The starting design is a 121-residue nanobody that sits against a helical stretch and a proline-rich loop of its target, the Orn/Lys/Arg decarboxylase C-terminal domain-containing protein from Geomicrobium sp. JCM 19055.

Starting design: QVQLVESGGGLVQAGGSLRLSCAASGYKGEPIFFGWFRQAPGKEREGVAAMFERNGILLYADSVKGRFTISRDKGKNTVYLQMDSLKPEDTATYYCAALVYSEGGKIVLHWGQGTQVTVSS

Target: MVEHDVKLCSMEASVGEIIAENIVPYPPGIPLFIAGETIDAKRLRYLLEWVDHGGKLQNEEHVRNGQVLVRK

Predicted structure:
């Protein structure tokens, strides 16, 4: 099991970073991002739109503040 | 009013395939997503697959990745779930769902009545 150092990153500046948390829209309760994936522009744009329209996530800690947890 | 009507469920042996259909009508504009959910007796309803039309994003529950495929025929307003390599643990009632904007900007999830899928060993 390998643990990595993490940092908070502005969502709008996060393309190319490796996400360090799961992002799960609810509904449907299926992960949009899984920890360890590289953040791509297409899925990030969906996430931004989802949040802007009041969509719910299973984990909202950082996204509520416009941020995502990423690996350093 | 939004209507979703599932069909294609049935009894199939493990390793077999089924294709579920969902005839969708009555929504204004494009839905945020079309999805398939399932519920086995004594369990909570879970998301299986979702199609986010505007973004071109398809999501699958880990338990069905590589075996199930969601698709849509826009000309027939029909959403499909192709289920291959079926296992007894896929036995459930399968529901079609559509997430749409209501007047006032709130999102609303609409459900079909469900279709039974039973996978025997």
């Amino acid at each position: 099991m390998v643990e990595h150092d993490v940092k908070l990153c502005s969502m709008e500046a996060s393309v190319g970073e490796i996400i360090a948390e799961n992002i799960v829209p609810y509904p449907p309760g299926i992960p949009l991002f899984i920890a360890g994936e590289t953040i791509d522009a297409k899925r990030l744009r969906y996430l931004l739109e989802w949040v802007d329209h009041g969509g719910k996530l299973q984990n909202e800690e950082h996204v509520r503040n416009g941020q995502v947890l990423v690996r350093k | 009013q939004v209507q979703l009507v599932e069909s294609g469920g049935g009894l199939v042996q493990a390793g077999g395939s089924l294709r579920l259909s969902c005839a969708a009508s009555g929504y204004k504009g494009e839905p945020i997503f079309f999805g398939w959910f399932r519920q086995a007796p004594g369990k909570e309803r879970e998301g299986v697959a979702a199609m986010f039309e505007r973004n071109g994003i398809l999501l699958y529950a880990d338990s069905v990745k590589g075996r199930f495929t969601i698709s849509r025929d826009k000309g027939k307003n029909t959403v499909y779930l192709q289920m291959d390599s079926l296992k007894p643990e896929d036995t459930a009632t399968y529901y079609c769902a559509a997430l749409v904007y209501s007047e006032g900007g709130k999102i609303v999830l609409h459900w079909g009545q469900g279709t039974q899928v039973t996978v025997s060993s």

Numbering is sequential along each chain and follows no antibody scheme. The binder's Phe33, Phe37, Ala50 and Leu109 gather around the target's Pro27 and Pro28. CDR2 reaches from that loop to the target's helical Tyr46 and Glu49, while CDR3 meets its Trp50 and His53.

All structures and binding effects here are computed, and none is measured. Each variant makes one binder substitution in the template, the best design so far.

## Variant 1

Problem: Is any binding benefit predicted from methionine in place of Ile32?

Solution: Yes, a predicted benefit, and this becomes the template. In CDR1, isoleucine only grazes the target's Trp50, whereas methionine lies against Tyr46, Glu49 and Trp50. The binder's Phe33 and Ile107 also pick up that tryptophan. The longer, flexible chain probably reaches the helix more easily.

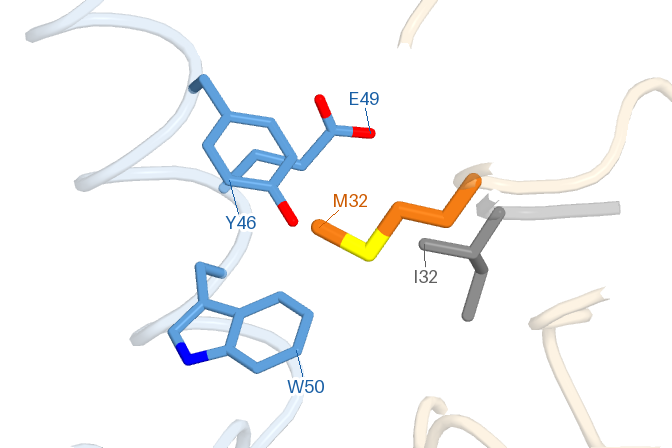
Methionine (orange) replaces Ile32 (gray) beside target Tyr46, Glu49 and Trp50 (blue). Each close-up shows one of several predicted models, with close polar atoms joined by dashes; a bond that most other predictions lack is treated as absent in the text.

## Variant 2

Problem: Does the variant with aspartate in place of Ala50 gain or lose predicted affinity?

Solution: It loses a great deal of predicted affinity. This CDR2 alanine rests on the target's Pro28. The variant cannot be placed reliably, so its contacts are unknown, but burying a charge against proline is plausibly costly.

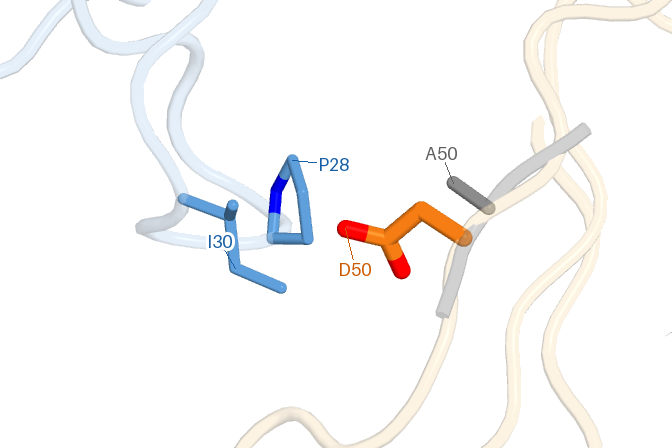
Aspartate replaces Ala50, shown with target Pro28 and Ile30.

## Variant 3

Problem: Is tyrosine in place of Asn55 expected to be a help, a hindrance, or neither?

Solution: A predicted help, and it is carried forward. In the template, this CDR2 asparagine touches only the target's Tyr46. Tyrosine spans Arg45, Tyr46 and Glu49 and hydrogen-bonds to that glutamate. A broad ring with a polar tip seems to suit this partly charged surface.

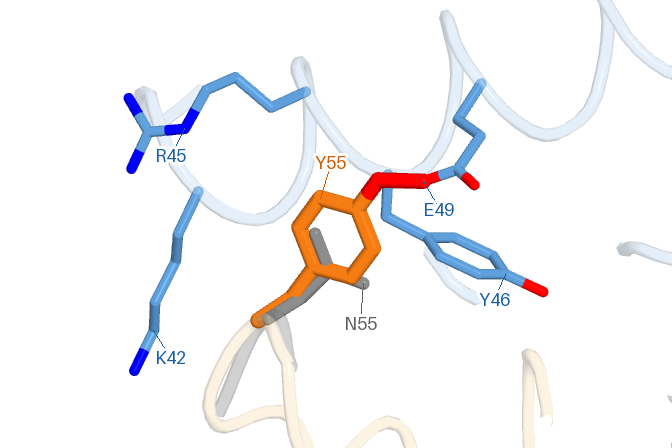
Tyrosine replaces Asn55 near target Lys42, Arg45, Tyr46 and Glu49.

## Variant 4

Problem: Does isoleucine in place of Phe52 sacrifice modelled binding strength?

Solution: No, modelled strength improves greatly, and the template takes this substitution. Both CDR2 side chains contact the target's Tyr46. Elsewhere, binder Met32 gains target His53, and binder Phe33 takes over from Ala50 on target Pro28. The smaller residue may let its neighbors settle, though these shifts hardly explain so large a gain.

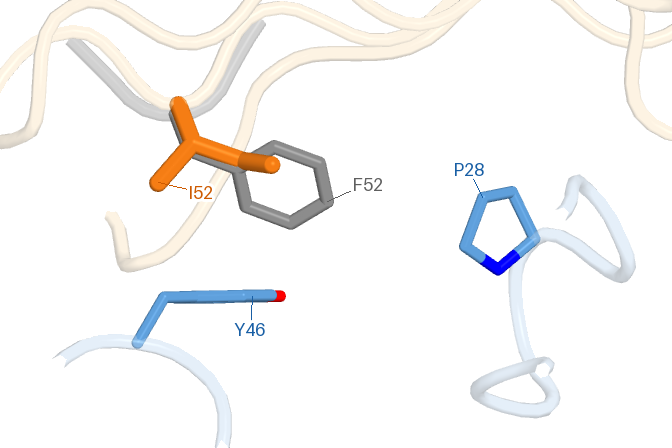
Isoleucine replaces Phe52 near target Pro28 and Tyr46.

## Variant 5

Problem: Does phenylalanine in place of Leu99 leave predicted binding unchanged?

Solution: No, predicted binding goes down. In CDR3, the ring keeps leucine's contact with target Trp50 and adds Pro27. However, binder Met32 leaves target His53, and binder Tyr101 stops resting against target Glu49. The added bulk may disturb the surrounding fit.

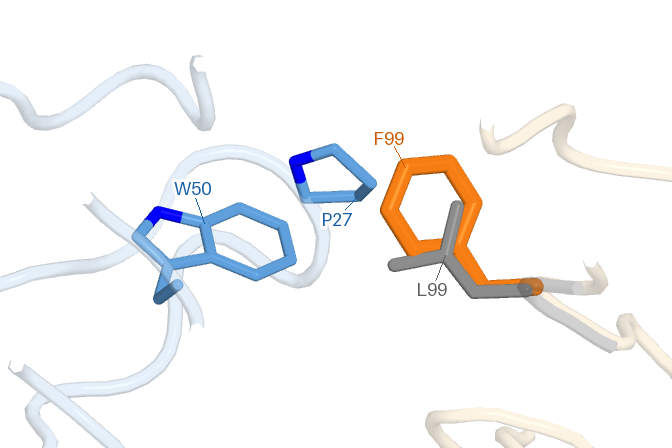
Phenylalanine replaces Leu99 near target Pro27 and Trp50.

## Variant 6

Problem: Is the target expected to be bound less tightly with lysine in place of Arg54?

Solution: No, about equally tightly in the prediction, so the template stays. Either positively charged side chain forms a salt bridge from CDR2 to the target's Glu49.

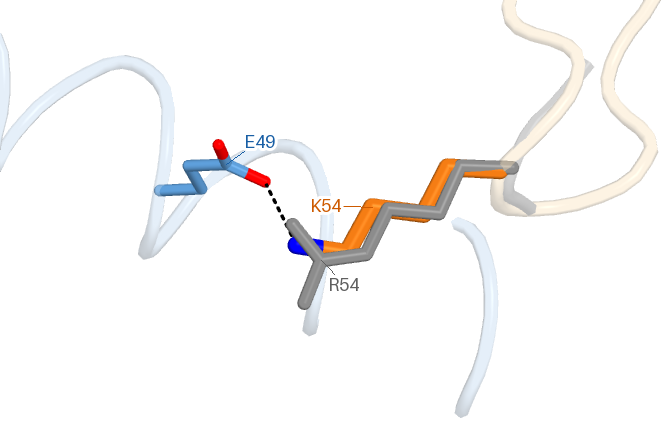
Lysine replaces Arg54 near target Glu49.

## Variant 7

Problem: Does valine in place of Tyr55 bring any computed binding benefit?

Solution: None; it is a computed liability. Valine retains the target's Arg45 but gives up Tyr46 and Glu49, hydrogen bond included. It appears too short to cover the same stretch of helix.

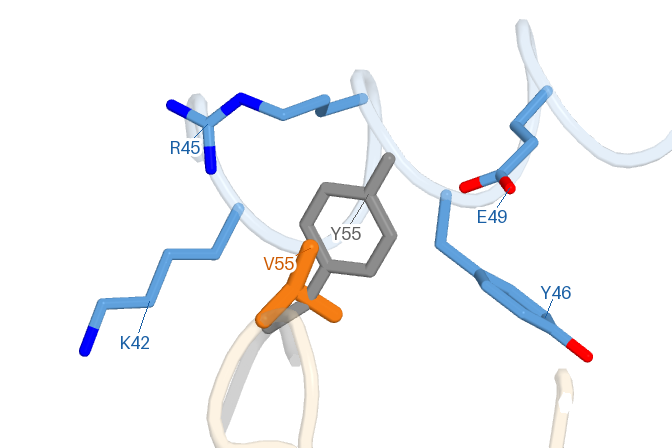
Valine replaces Tyr55 near target Lys42, Arg45, Tyr46 and Glu49.

## Variant 8

Problem: With leucine in place of Gly105, is modelled affinity gained or lost?

Solution: Neither; modelled affinity is about the same, and glycine stays. Leucine leans from CDR3 onto the target's His53, which glycine only brushes, but the added contact brings no evident reward.

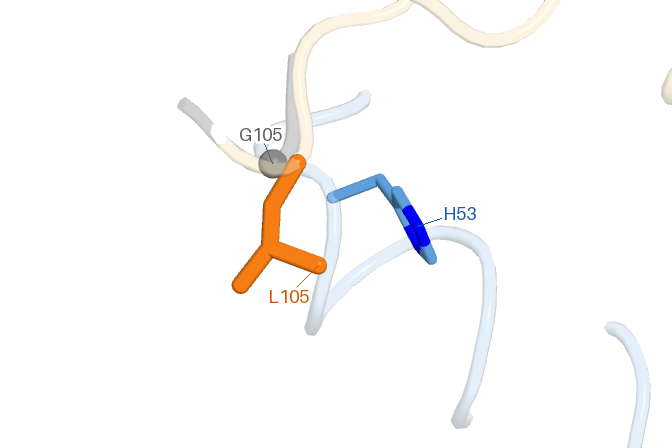
Leucine replaces Gly105 near target His53.

## Variant 9

Problem: What is your verdict on asparagine in place of Arg54: a predicted help, a hindrance, or neither?

Solution: Neither, really, as predicted, and arginine stays. The salt bridge to the target's Glu49 disappears, and asparagine finds no lasting partner. The bridge may be worth little, as is common for charge pairs exposed to water.

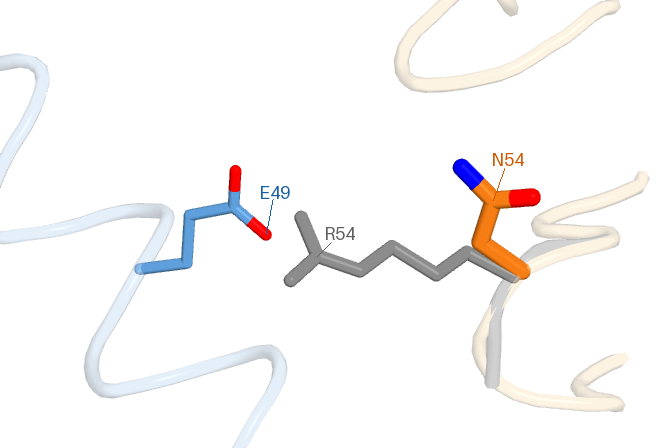
Asparagine replaces Arg54, shown with target Glu49.

## Variant 10

Problem: Is computed binding strength sacrificed with phenylalanine in place of Leu59?

Solution: Yes, computed strength falls sharply. This CDR2 leucine nestles against the target's Ile30 and Leu32. Phenylalanine keeps both and adds Pro28, Pro31 and Tyr46, while binder Phe33 loses target Pro28. The extra contacts may reflect crowding.

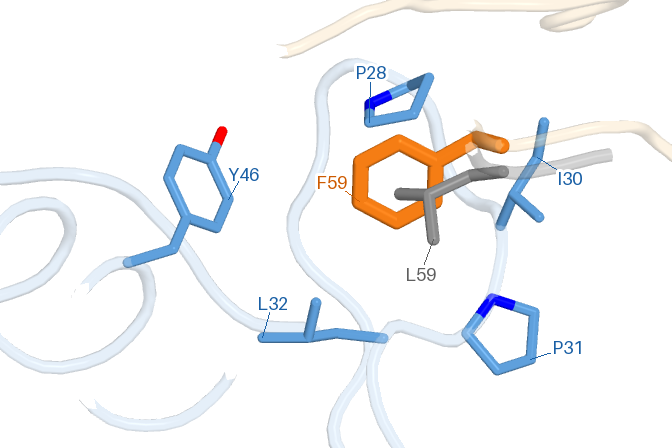
Phenylalanine replaces Leu59 near target Pro28, Ile30, Pro31, Leu32 and Tyr46.

## Variant 11

Problem: Is modelled binding unchanged with asparagine in place of Leu109?

Solution: No, modelled binding goes down. This CDR3 leucine sits on the target's Pro27, which asparagine scarcely reaches. A polar amide is probably a poor match for the nonpolar proline ring.

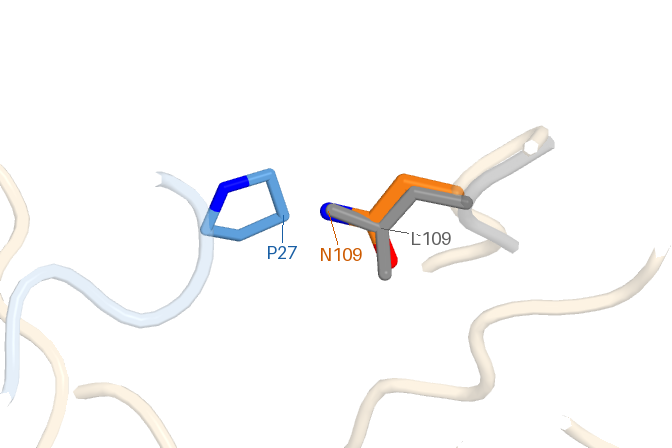
Asparagine replaces Leu109 near target Pro27.

## Variant 12

Problem: Is a looser hold on the target predicted with serine in place of Phe33?

Solution: Yes, the predicted hold is looser. The CDR1 ring covers the target's Pro27 and Pro28, while serine makes no persistent contact. Aromatic rings stack well on proline, and that is likely what is missed.

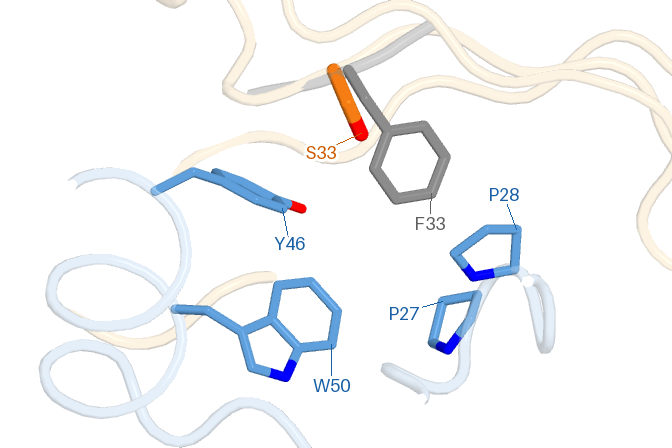
Serine replaces Phe33, shown with target Pro27, Pro28, Tyr46 and Trp50.

## Variant 13

Problem: Is any binding benefit expected from leucine in place of Ile52?

Solution: None; it is a predicted liability. Leucine still meets the target's Tyr46, but binder Ile57 slips off target Leu32 and Tyr46. Since phenylalanine also fares worse here, isoleucine's branching next to the backbone may be what fits.

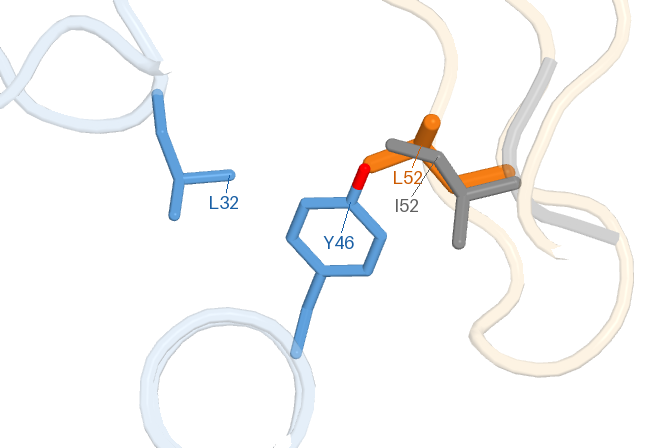
Leucine replaces Ile52 near target Leu32 and Tyr46.

## Variant 14

Problem: Does glutamate in place of Ile57 raise or lower computed affinity?

Solution: It lowers computed affinity severely. This CDR2 isoleucine lies against the target's Leu32, Arg43 and Tyr46. Glutamate keeps only Arg43 and comes close to the target's Asp40. Repulsion between these like charges probably compounds the cost of putting a charge in a nonpolar spot.

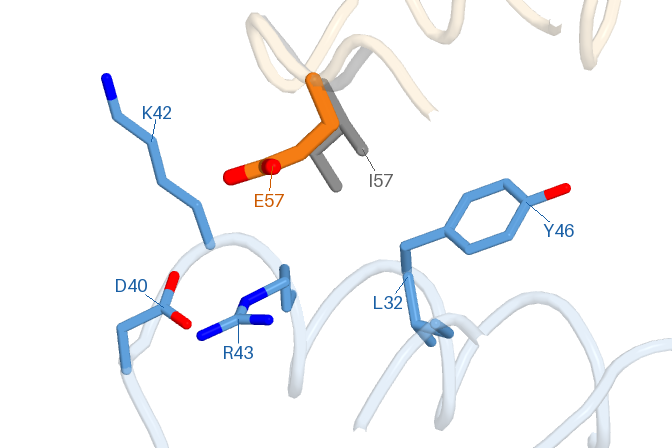
Glutamate replaces Ile57 near target Leu32, Asp40, Lys42, Arg43 and Tyr46.

## Variant 15

Problem: For modelled binding, is glycine in place of Tyr55 a help, a hindrance, or neither?

Solution: A modelled hindrance. Glycine merely skims the target's Lys42, and tyrosine's contacts with Arg45, Tyr46 and Glu49 are gone. As with valine, the missing ring and hydrogen bond are the likely cause.

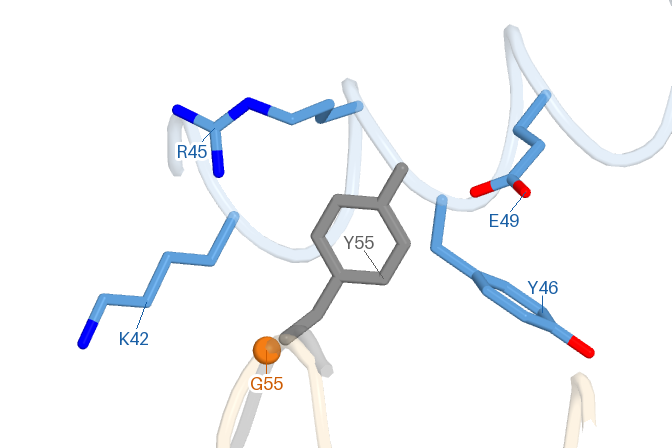
Glycine replaces Tyr55, shown with target Lys42, Arg45, Tyr46 and Glu49.

## Variant 16

Problem: Does glycine in place of Leu109 sacrifice predicted binding strength?

Solution: Yes, predicted strength is sacrificed. The position loses touch with the target's Pro27. Binder Leu99 picks up that proline, as it does in the Asn109 variant, but apparently cannot compensate.

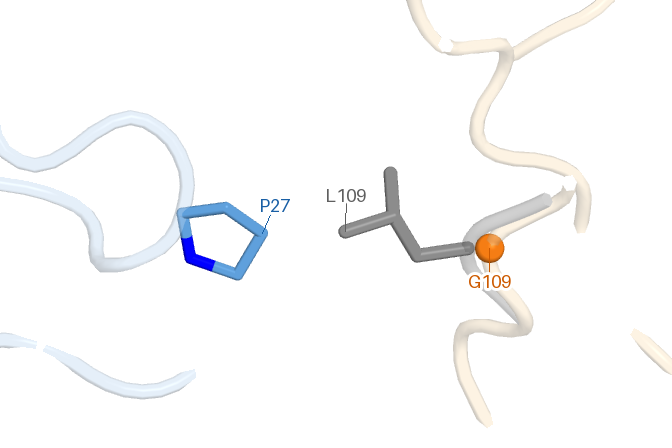
Glycine replaces Leu109, shown with target Pro27.

## Variant 17

Problem: Does leucine in place of Ile107 leave computed binding unchanged?

Solution: Yes, computed binding is essentially unchanged, and isoleucine stays. Both isomers reach from CDR3 to the target's Trp50 and His53, suggesting that exact shape matters less here than at binder position 52.

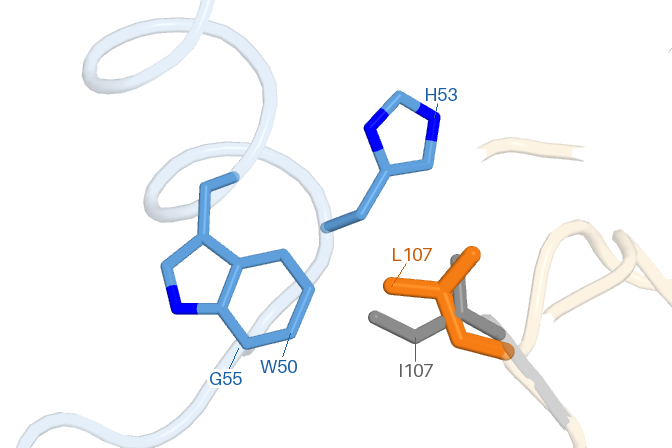
Leucine replaces Ile107 near target Trp50, His53 and Gly55.

## Variant 18

Problem: Will the modelled complex be less tight with aspartate in place of Phe33?

Solution: Yes, it is predicted to be less tight. Aspartate abandons the target's Pro27 and Pro28 and only grazes Tyr46, while binder Met32 loses target Tyr46, Glu49 and Trp50. Together with serine, this suggests that a small polar residue cannot stand in for the ring.

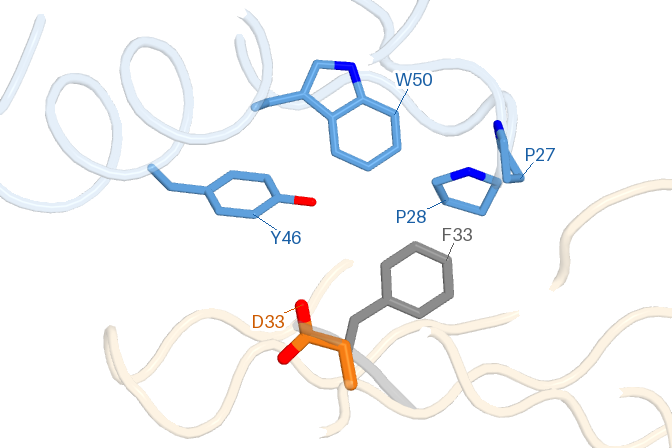
Aspartate replaces Phe33, shown with target Pro27, Pro28, Tyr46 and Trp50.

## Variant 19

Problem: Is there any predicted binding benefit from valine in place of Ile57?

Solution: No benefit and no harm are predicted, so the template stays. Valine keeps the target's Arg43 and trades its Leu32 and Tyr46 for Lys42. Those lost contacts seem dispensable, which points to charge as glutamate's main problem here.

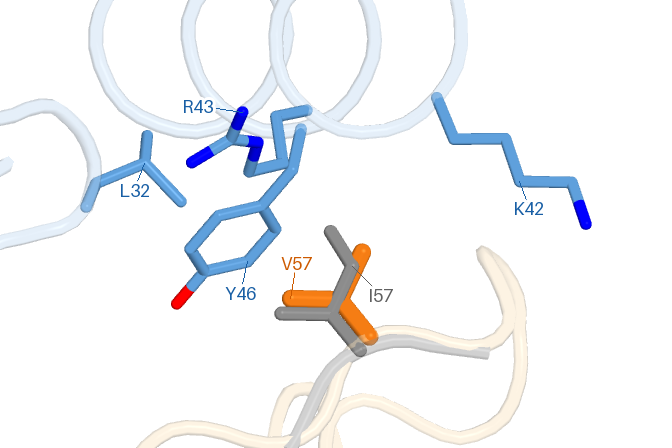
Valine replaces Ile57 near target Leu32, Lys42, Arg43 and Tyr46.

## The resulting design

The best design is variant 4, which carries methionine in place of Ile32, isoleucine in place of Phe52 and tyrosine in place of Asn55. Its predicted binding is far better than the starting design's, and its interface is modelled with confidence.

Final design: QVQLVESGGGLVQAGGSLRLSCAASGYKGEPMFFGWFRQAPGKEREGVAAMIERYGILLYADSVKGRFTISRDKGKNTVYLQMDSLKPEDTATYYCAALVYSEGGKIVLHWGQGTQVTVSS

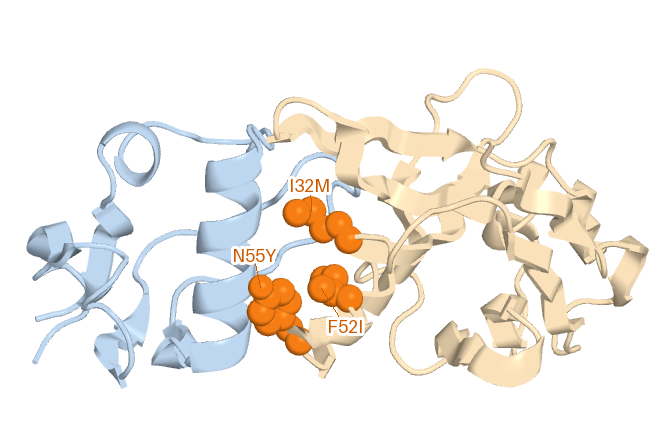
The final complex shows the target in pale blue, the binder in pale orange and the substituted side chains as orange spheres.

## What this target wants

Against the target's helix, the predictions favor a long, flexible nonpolar side chain at binder position 32, isoleucine at 52, and a hydrogen-bonding aromatic at 55. Against its loop, they favor keeping the binder's aromatic ring at 33 and its leucines at 59 and 109.

They leave more freedom elsewhere in the binder. Position 57 accepts isoleucine or valine, 107 isoleucine or leucine, and 105 glycine or leucine, while 54 can do without its salt bridge.

The predictions disfavor acidic residues at binder positions 33, 50 and 57, small replacements at 33, 55 and 109, and phenylalanine at 52, 59 and 99. Overall, they favor side chains that fit their site over those that simply touch more of the target.